The target is a thioredoxin family protein from Lactiplantibacillus plantarum. The site is a largely helical surface with a strand beside it, and the binder is a nanobody.

Target sequence: MRQRLSKKTPAVLLFYQLGCRDCRQIAPQVLRSEFKNYFSQTLQIVNINTQKAENRRYLTQFKVTQTPTLIRYDHGQVTRYQGTNLTKIKHLLTEN

Starting nanobody: EVQLVESGGGLVQPGGSLTLSCAASGFTFSSYPLAWYRQAPGKKRELVAGIFSALYTLYMDSVKGRFTISRDNAKNSVYLQMNSLRAEDTAVYYCAAKNTGIRPKGYWGQGTLVTVSS

Folding the sequences together gives this model.
Amino acid sequence: MRQRLSKKTPAVLLFYQLGCRDCRQIAPQVLRSEFKNYFSQTLQIVNINTQKAENRRYLTQFKVTQTPTLIRYDHGQVTRYQGTNLTKIKHLLTEN
Amino acid sequence: EVQLVESGGGLVQPGGSLTLSCAASGFTFSSYPLAWYRQAPGKKRELVAGIFSALYTLYMDSVKGRFTISRDNAKNSVYLQMNSLRAEDTAVYYCAAKNTGIRPKGYWGQGTLVTVSS
Repeated sequence: MRQRLSKKTPAVLLFYQLGCRDCRQIAPQVLRSEFKNYFSQTLQIVNINTQKAENRRYLTQFKVTQTPTLIRYDHGQVTRYQGTNLTKIKHLLTEN
Repeated sequence: EVQLVESGGGLVQPGGSLTLSCAASGFTFSSYPLAWYRQAPGKKRELVAGIFSALYTLYMDSVKGRFTISRDNAKNSVYLQMNSLRAEDTAVYYCAAKNTGIRPKGYWGQGTLVTVSS
């Protein structure tokens, strides 16, 4: 996972699942960030569906127990947040 | 090669309806967030609607309740149903896809013109 991310560009891992009410609540903010930088690489967002078997290793590796969970990697700093507070979500989706 | 081809644009009266279609090829369609953008003369291209999955959609405020974005993964297509059209909806509409994998990349279609006039 970490080797897939640019050192210069901050990256956010978004752990989600379909049918998650809390995930639906934050989806407009995440989608705005997904499309805000359509032609630039100012933020990388990696969407990880926790319902997919191939992603189970990441749940264990990152100790994710609930959705949505966001984990931001930014110049060696790691910040995580689990919840639906939009101010905190916007902060974690801040562009480089 | 990734291709996005829009269709369904045209001239329509205020209050009318139009369905835009975007056919996609050259990538695994179901893995990509998809969007419609529009660009009116003299204005910046703006996001109209986005869809990650059937449950996760986004609309600009001025089109909420009038426009519906949908996707059909079996047909590799994304749609924009436009109802209650207004003169300010006149624009070139673009289909867009963004690869969110290891090497994120954005793709545009050629655009389809929608003109709303009496």

Residues are numbered sequentially along each chain, without an antibody numbering scheme. All structures and effects on binding described here are computed, and none is measured.

At the start, the binder's P33, A35 and Y37 meet target F35, while its CDR3 loop and framework W108 gather around target Y38. In CDR2, Y56 lies against a patch that includes target R24 and A27, and L58 against target P28, L31 and R32. Each step makes one or more replacements in the incumbent, the best design so far, and is judged against it.

## Step 1: G106D

The CDR3 replacement G106D is predicted to impair binding. The glycine only grazes target Y38, and with aspartate the binder cannot be placed reliably. A charged side chain may be hard to fit beside that ring, or the loop may need glycine's flexibility. G106 stays.

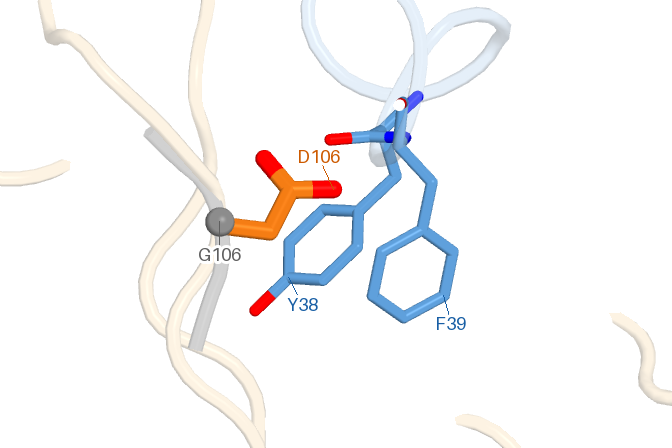
G106D near target Y38 and F39, with the variant laid onto the earlier pose, the old side chain in gray, the new in orange and target residues in blue. Only one of the repeated predictions is pictured each time, with dashes for its possible hydrogen bonds; a bond that most other predictions lack is treated as absent in the text.

## Step 2: L58E and P104Q

With L58E in CDR2 and P104Q in CDR3, computed binding goes down. The leucine rests against target P28, L31 and R32, and the proline against target Q41. Both replacements add polarity, which may spoil that packing, but the variant has no dependable pose to inspect. Neither is kept.

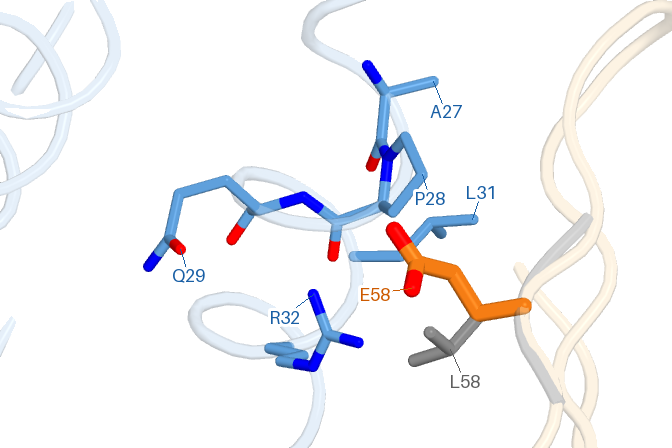
L58E near target P28, L31 and R32, with the variant laid onto the earlier pose.

## Step 3: F52N and L55G

The CDR2 pair F52N and L55G leaves predicted binding about the same. Position 52 trades target Y16 and N47 for L31, and position 55 gives up faint contact with target L18, G19 and R24. Binder Y56 and K98 also lose hydrogen bonds to the target backbone. These contacts may be dispensable, or their loss offset. The incumbent stands.

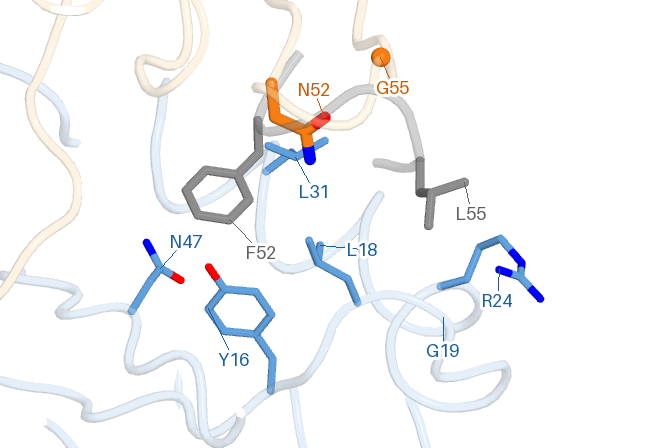
F52N and L55G with target Y16, L18, R24, L31 and N47.

## Step 4: P33A and L58F

P33A in CDR1 together with L58F is predicted to improve binding greatly. Alanine keeps proline's contact with target F35. Phenylalanine keeps leucine's contacts with target P28, L31 and R32 and reaches F35 as well, plausibly filling this hydrophobic patch more completely.

The pose shifts too. Binder M60 meets target R32, A96 meets target F39, and K98 exchanges a hydrogen bond to the backbone of target E34 for a salt bridge with it. Binder F52 leaves target Y16, and Y107 loses its backbone hydrogen bond to target Y38. The credit cannot be divided between the replacements, and both are carried forward.

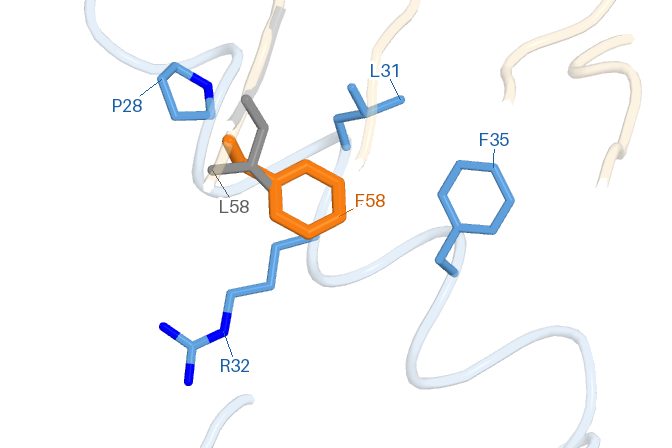
L58F with target P28, L31, R32 and F35.

## Step 5: P104I

The P104I variant is a poorer predicted binder. In the incumbent's pose, P104 lies against target Y38 and hydrogen-bonds to it through the backbone. Isoleucine retains the packing but loses the bond, suggesting that proline's rigid ring holds CDR3 in a useful shape. P104 stays.

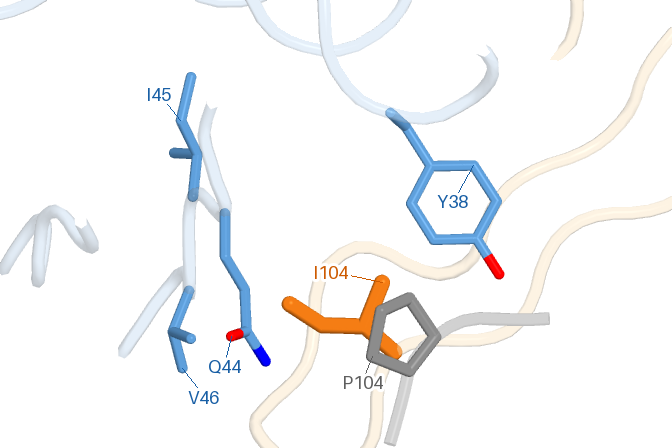
P104I with target Y38, Q44, I45 and V46.

## Step 6: K98L

With K98L in CDR3, computed binding goes up. Leucine touches target E34, F35 and Y38 just as lysine does, but cannot form the salt bridge to E34. Nearby, binder T100 moves from target N47 to E34, and P104 loses its hydrogen bond to target Y38.

A likely lesson is that a charge beside aromatic rings can cost more in lost hydration than a salt bridge repays. L98 joins the incumbent.

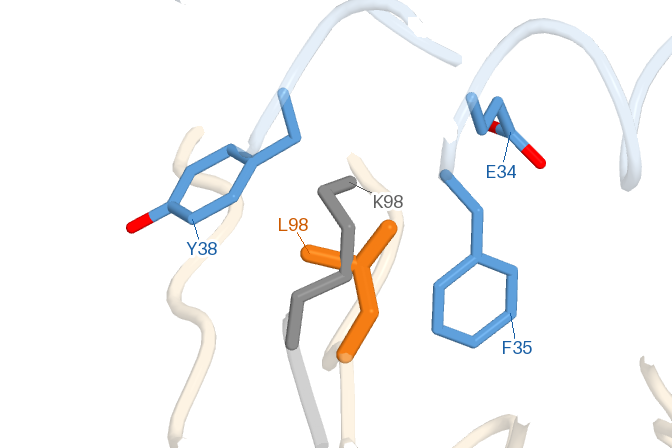
K98L with target E34, F35 and Y38.

## Step 7: A35V, Y56S and G106S

Combining A35V, Y56S and G106S is predicted to impair binding severely. In the incumbent, A35 sits against target F35, Y56 covers target R24 and A27, and the G106 backbone hydrogen-bonds to target Y38. The variant has no trustworthy pose, so crowding by valine, loss of the tyrosine ring and a disturbed CDR3 all remain possible causes. All three are dropped.

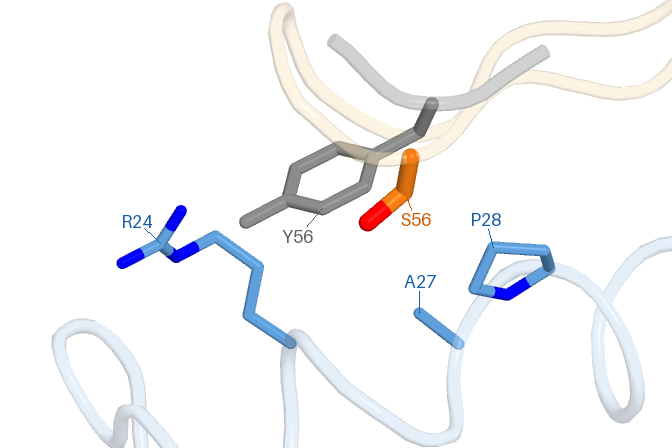
Y56S with target R24, A27 and P28.

## Step 8: L98R and R103G

The variant carrying L98R and R103G is predicted to bind worse. Arginine at 98 keeps contact with target E34, F35 and Y38, adding a salt bridge to E34 and a hydrogen bond to target N47. Glycine at 103 removes a positive charge near target R4.

These changes look attractive, but the backbone hydrogen bond between binder G101 and target N47 disappears. That loss, or the return of charge at 98, may outweigh them. The incumbent stands.

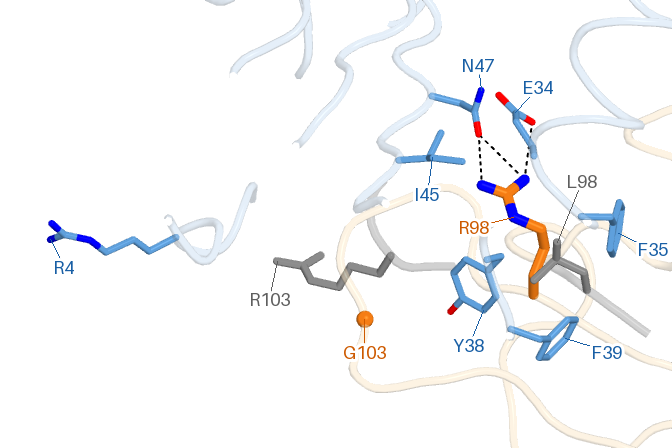
L98R and R103G with target R4, E34, F35, Y38 and N47.

## Step 9: F52I, T100Y and G106I

With F52I, T100Y and G106I, computed binding goes down sharply. I52 sits more firmly against target L31, but Y100 gives up threonine's contact with target E34 for glancing ones elsewhere. I106 leans on target Y38 without glycine's backbone hydrogen bond.

The pose shifts, separating binder A96 from target F39, L98 from target Y38 and G101 from target N47. Added bulk may be displacing CDR3. None of the three is kept.

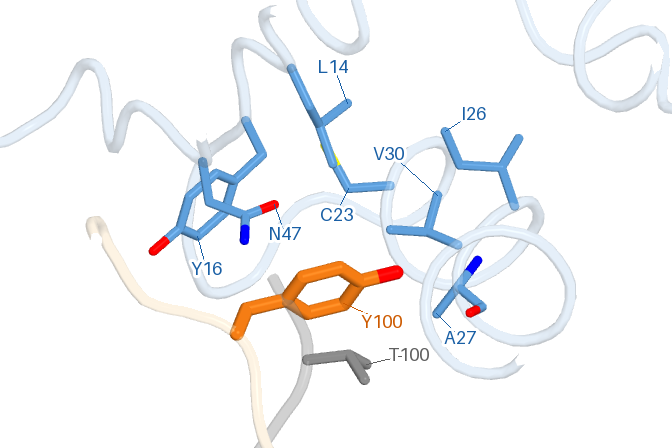
T100Y near target Y16, A27, V30 and N47, with the old binder laid onto the new pose.

## Step 10: F58E and T100A

F58E with T100A makes a far poorer predicted binder. Glutamate gains a salt bridge to target R32 but loses the ring's contact with target F35. Binder Y37 loses its hydrogen bond to F35, and binder L47 its contact there. Alanine at 100 still touches target E34, and its backbone bonds to target N47 in place of G101's. Looser packing around F35 seems the likelier cause, though the pair leaves this unproven. Both are dropped.

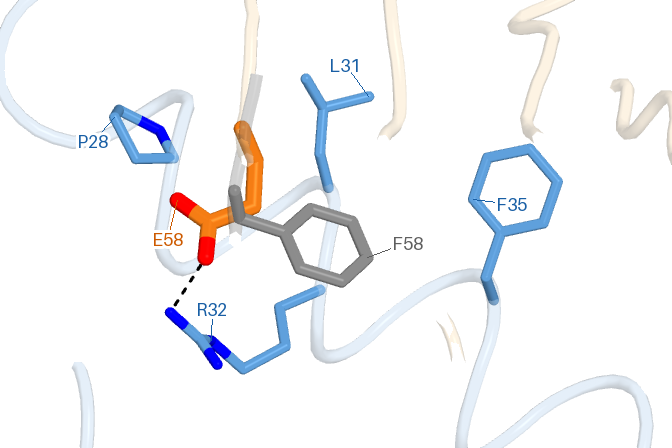
F58E with target P28, L31, R32 and F35.

## Step 11: F58N and I102L

F58N and I102L together are predicted to impair binding. Asparagine hydrogen-bonds to target R32 and the backbone of P28, but no longer reaches L31 or F35. Leucine at 102 makes only light contacts where isoleucine rests against target M1 and V46. The new polar bonds apparently do not make up for the lost hydrophobic packing, and the incumbent is unchanged.

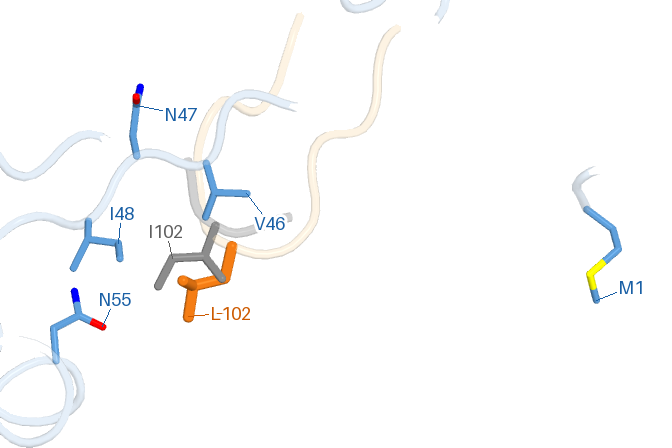
I102L with target M1, V46, N47, I48 and N55.

## Step 12: I51M and F58Q

The variant with I51M and F58Q is predicted to bind much worse. Methionine loses isoleucine's marginal contact with target L31. Glutamine holds on to target R32 alone, giving up L31 and F35, which again suggests that a polar side chain serves this patch poorly. Neither is kept.

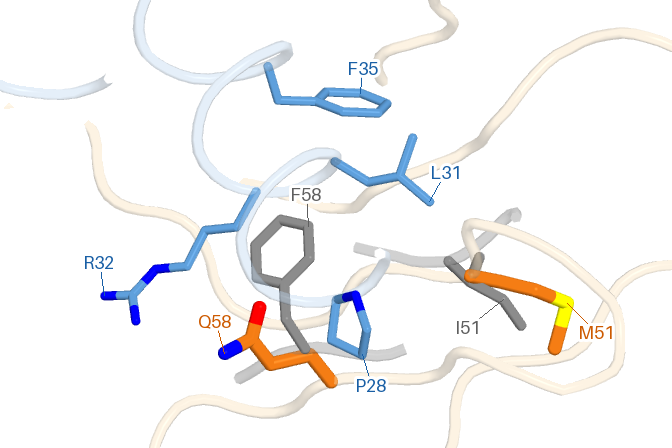
F58Q and I51M with target P28, L31, R32 and F35.

## Step 13: A33L and R103V

With A33L and R103V, computed binding goes down steeply. Leucine extends beyond alanine's contact with target F35 to L31 and E34. Valine removes the like charge near target R4 and finds no lasting partner. Meanwhile binder G101 loses its bond to target N47, and I102 leaves target V46. The larger residue at 33 may crowd CDR3, so touching more of the target need not mean fitting it better. The incumbent stands.

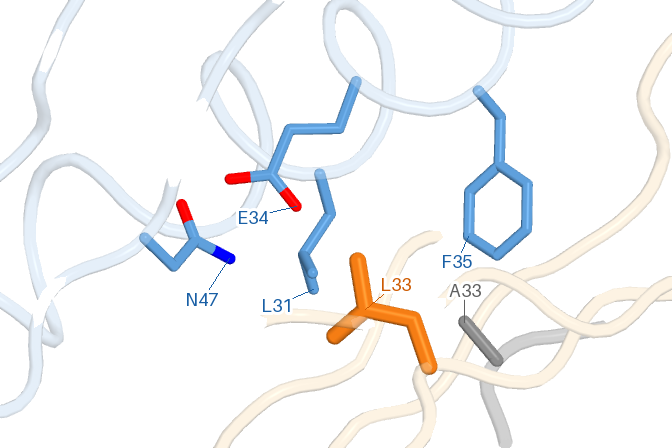
A33L with target L31, E34, F35 and N47.

## Step 14: F58D

F58D alone is predicted to impair binding greatly. Aspartate forms a salt bridge with target R32 but loses L31 and F35. Binder K64 now lies near the like charge of R32, and the bond from G101 to target N47 is lost. This replacement isolates position 58 and supports the inference that covering the hydrophobic patch matters more than pairing with its neighboring charge. F58 stays.

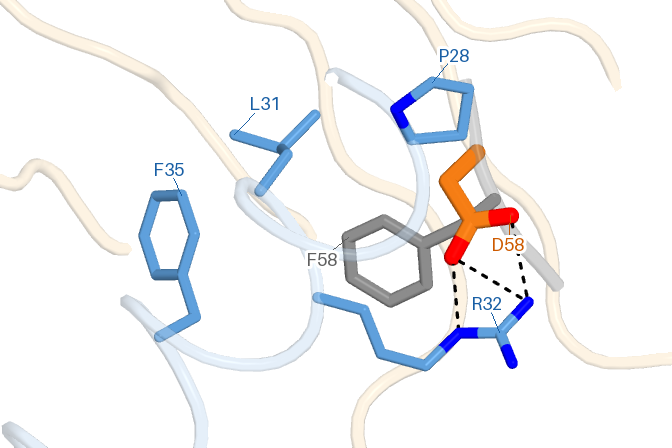
F58D with target P28, L31, R32 and F35.

## Step 15: F52S, T57L and I102D

F52S, T57L and I102D together give a better predicted binder. Serine settles against target L31, which phenylalanine only brushes, while position 57 remains at the fringe of target P28. Aspartate at 102 exchanges packing against target M1 and V46 for a backbone-to-backbone hydrogen bond with target N47.

That bond may secure CDR3 along the target's strand, though it does not use the aspartate's charge and no replacement is isolated here. All three are carried forward.

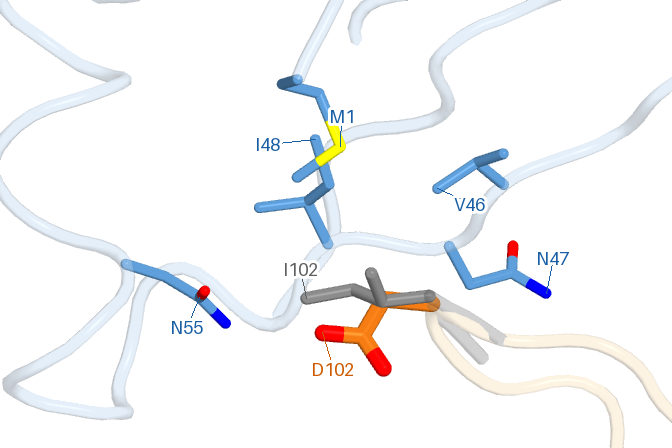
I102D with target M1, V46, N47, I48 and N55.

## Step 16: S52I, L57W and K105R

With S52I, L57W and K105R, the design is predicted to bind worse. Local contacts hardly change: position 52 still meets target L31, while 57 and 105 skim target P28 and Y38, respectively. Binder D102 does lose its backbone bond to target N47, which may contribute. The incumbent is retained.

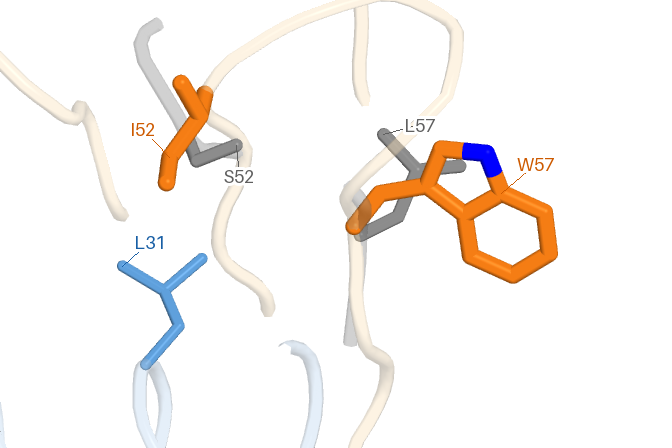
S52I and L57W with target L31.

## Step 17: F58V and L98Y

F58V with L98Y is predicted to impair binding severely. Valine still touches target L31, R32 and F35, though it has less surface to offer. Tyrosine keeps leucine's partners, reaches target F39 and hydrogen-bonds to target E34. Elsewhere, binder Y37 loses its packing with target F35, Y56 leaves target R24, and G101 loses its bond to target N47. Shrinking one central side chain while enlarging another may upset the fit. Both are dropped.

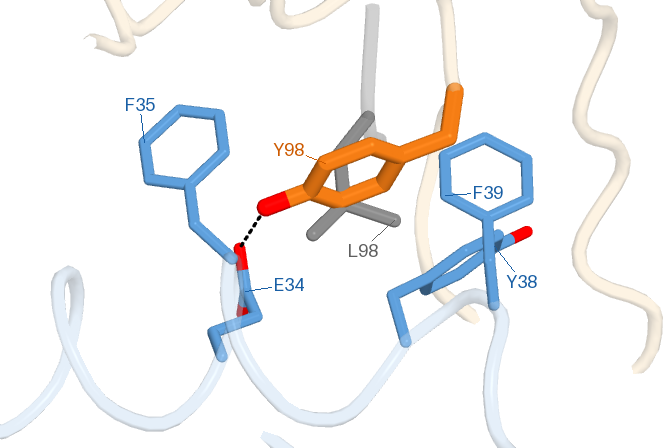
L98Y with target E34, F35, Y38 and F39.

## Step 18: S52I

With S52I alone, computed binding goes down. Both side chains lie against target L31, so the contacts do not explain the difference. The result does show that this replacement can do harm without its companions from step 16. S52 stays.

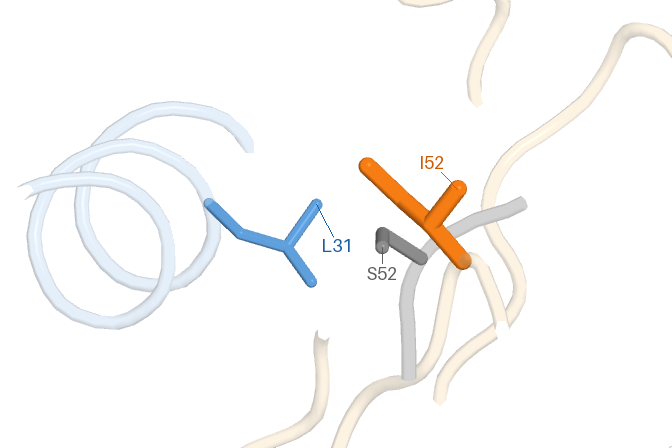
S52I with target L31.

## Step 19: A33W, D102T and Y107M

A33W, D102T and Y107M yield a much poorer predicted binder. Tryptophan spreads from target F35 onto L31 and E34, threonine loses the backbone bond to target N47, and methionine loses a faint contact with target F39. The pose shifts, breaking the packing of binder Y37 with target F35, A96 with target F39, and L98 with target E34. As in step 13, bulk at 33 is a plausible cause but is not isolated. None is kept.

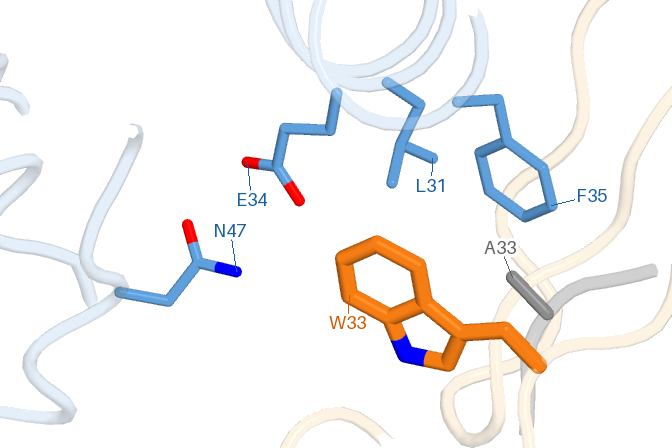
A33W with target L31, E34, F35 and N47.

## The resulting design

The best design of the series is the incumbent from step 15. It carries P33A, F52S, T57L, L58F, K98L and I102D, has a confidently modelled interface, and is predicted to bind far better than the start.

Final nanobody: EVQLVESGGGLVQPGGSLTLSCAASGFTFSSYALAWYRQAPGKKRELVAGISSALYLFYMDSVKGRFTISRDNAKNSVYLQMNSLRAEDTAVYYCAALNTGDRPKGYWGQGTLVTVSS

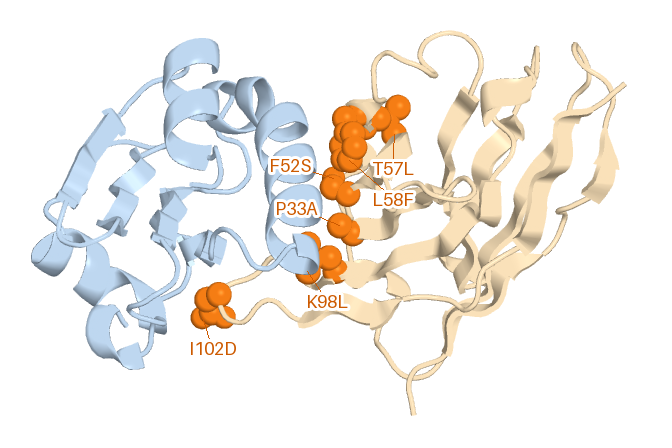
The whole final complex, with the target in pale blue, the binder in pale orange and side chains that differ from the start as orange spheres.

## What this target wants

The predictions favor a close, largely hydrophobic fit around target F35. Binder position 58 does best with phenylalanine, spanning target L31, R32 and F35, and position 98 with leucine, against target E34, F35 and Y38. Alanines at binder positions 33 and 35, with framework Y37 and L47, complete the surroundings of F35. On the flanks, binder A96 and W108 meet target F39, and Y56 covers target R24 and A27.

They also favor a CDR3 that can hydrogen-bond through its backbone, from T100, G101 and D102 to target N47 and from G106 to target Y38. Glycine is preferred at binder position 106, proline over isoleucine at 104, and serine over isoleucine at 52.

The predictions argue against polar or acidic residues at 58 and positive charge at 98, even when these form salt bridges. Bulk at 33, 98 or 100 also looks unfavorable, although that evidence comes only from combined replacements. Above all, they favor preserving the packing around target F35 over trading it for new polar bonds.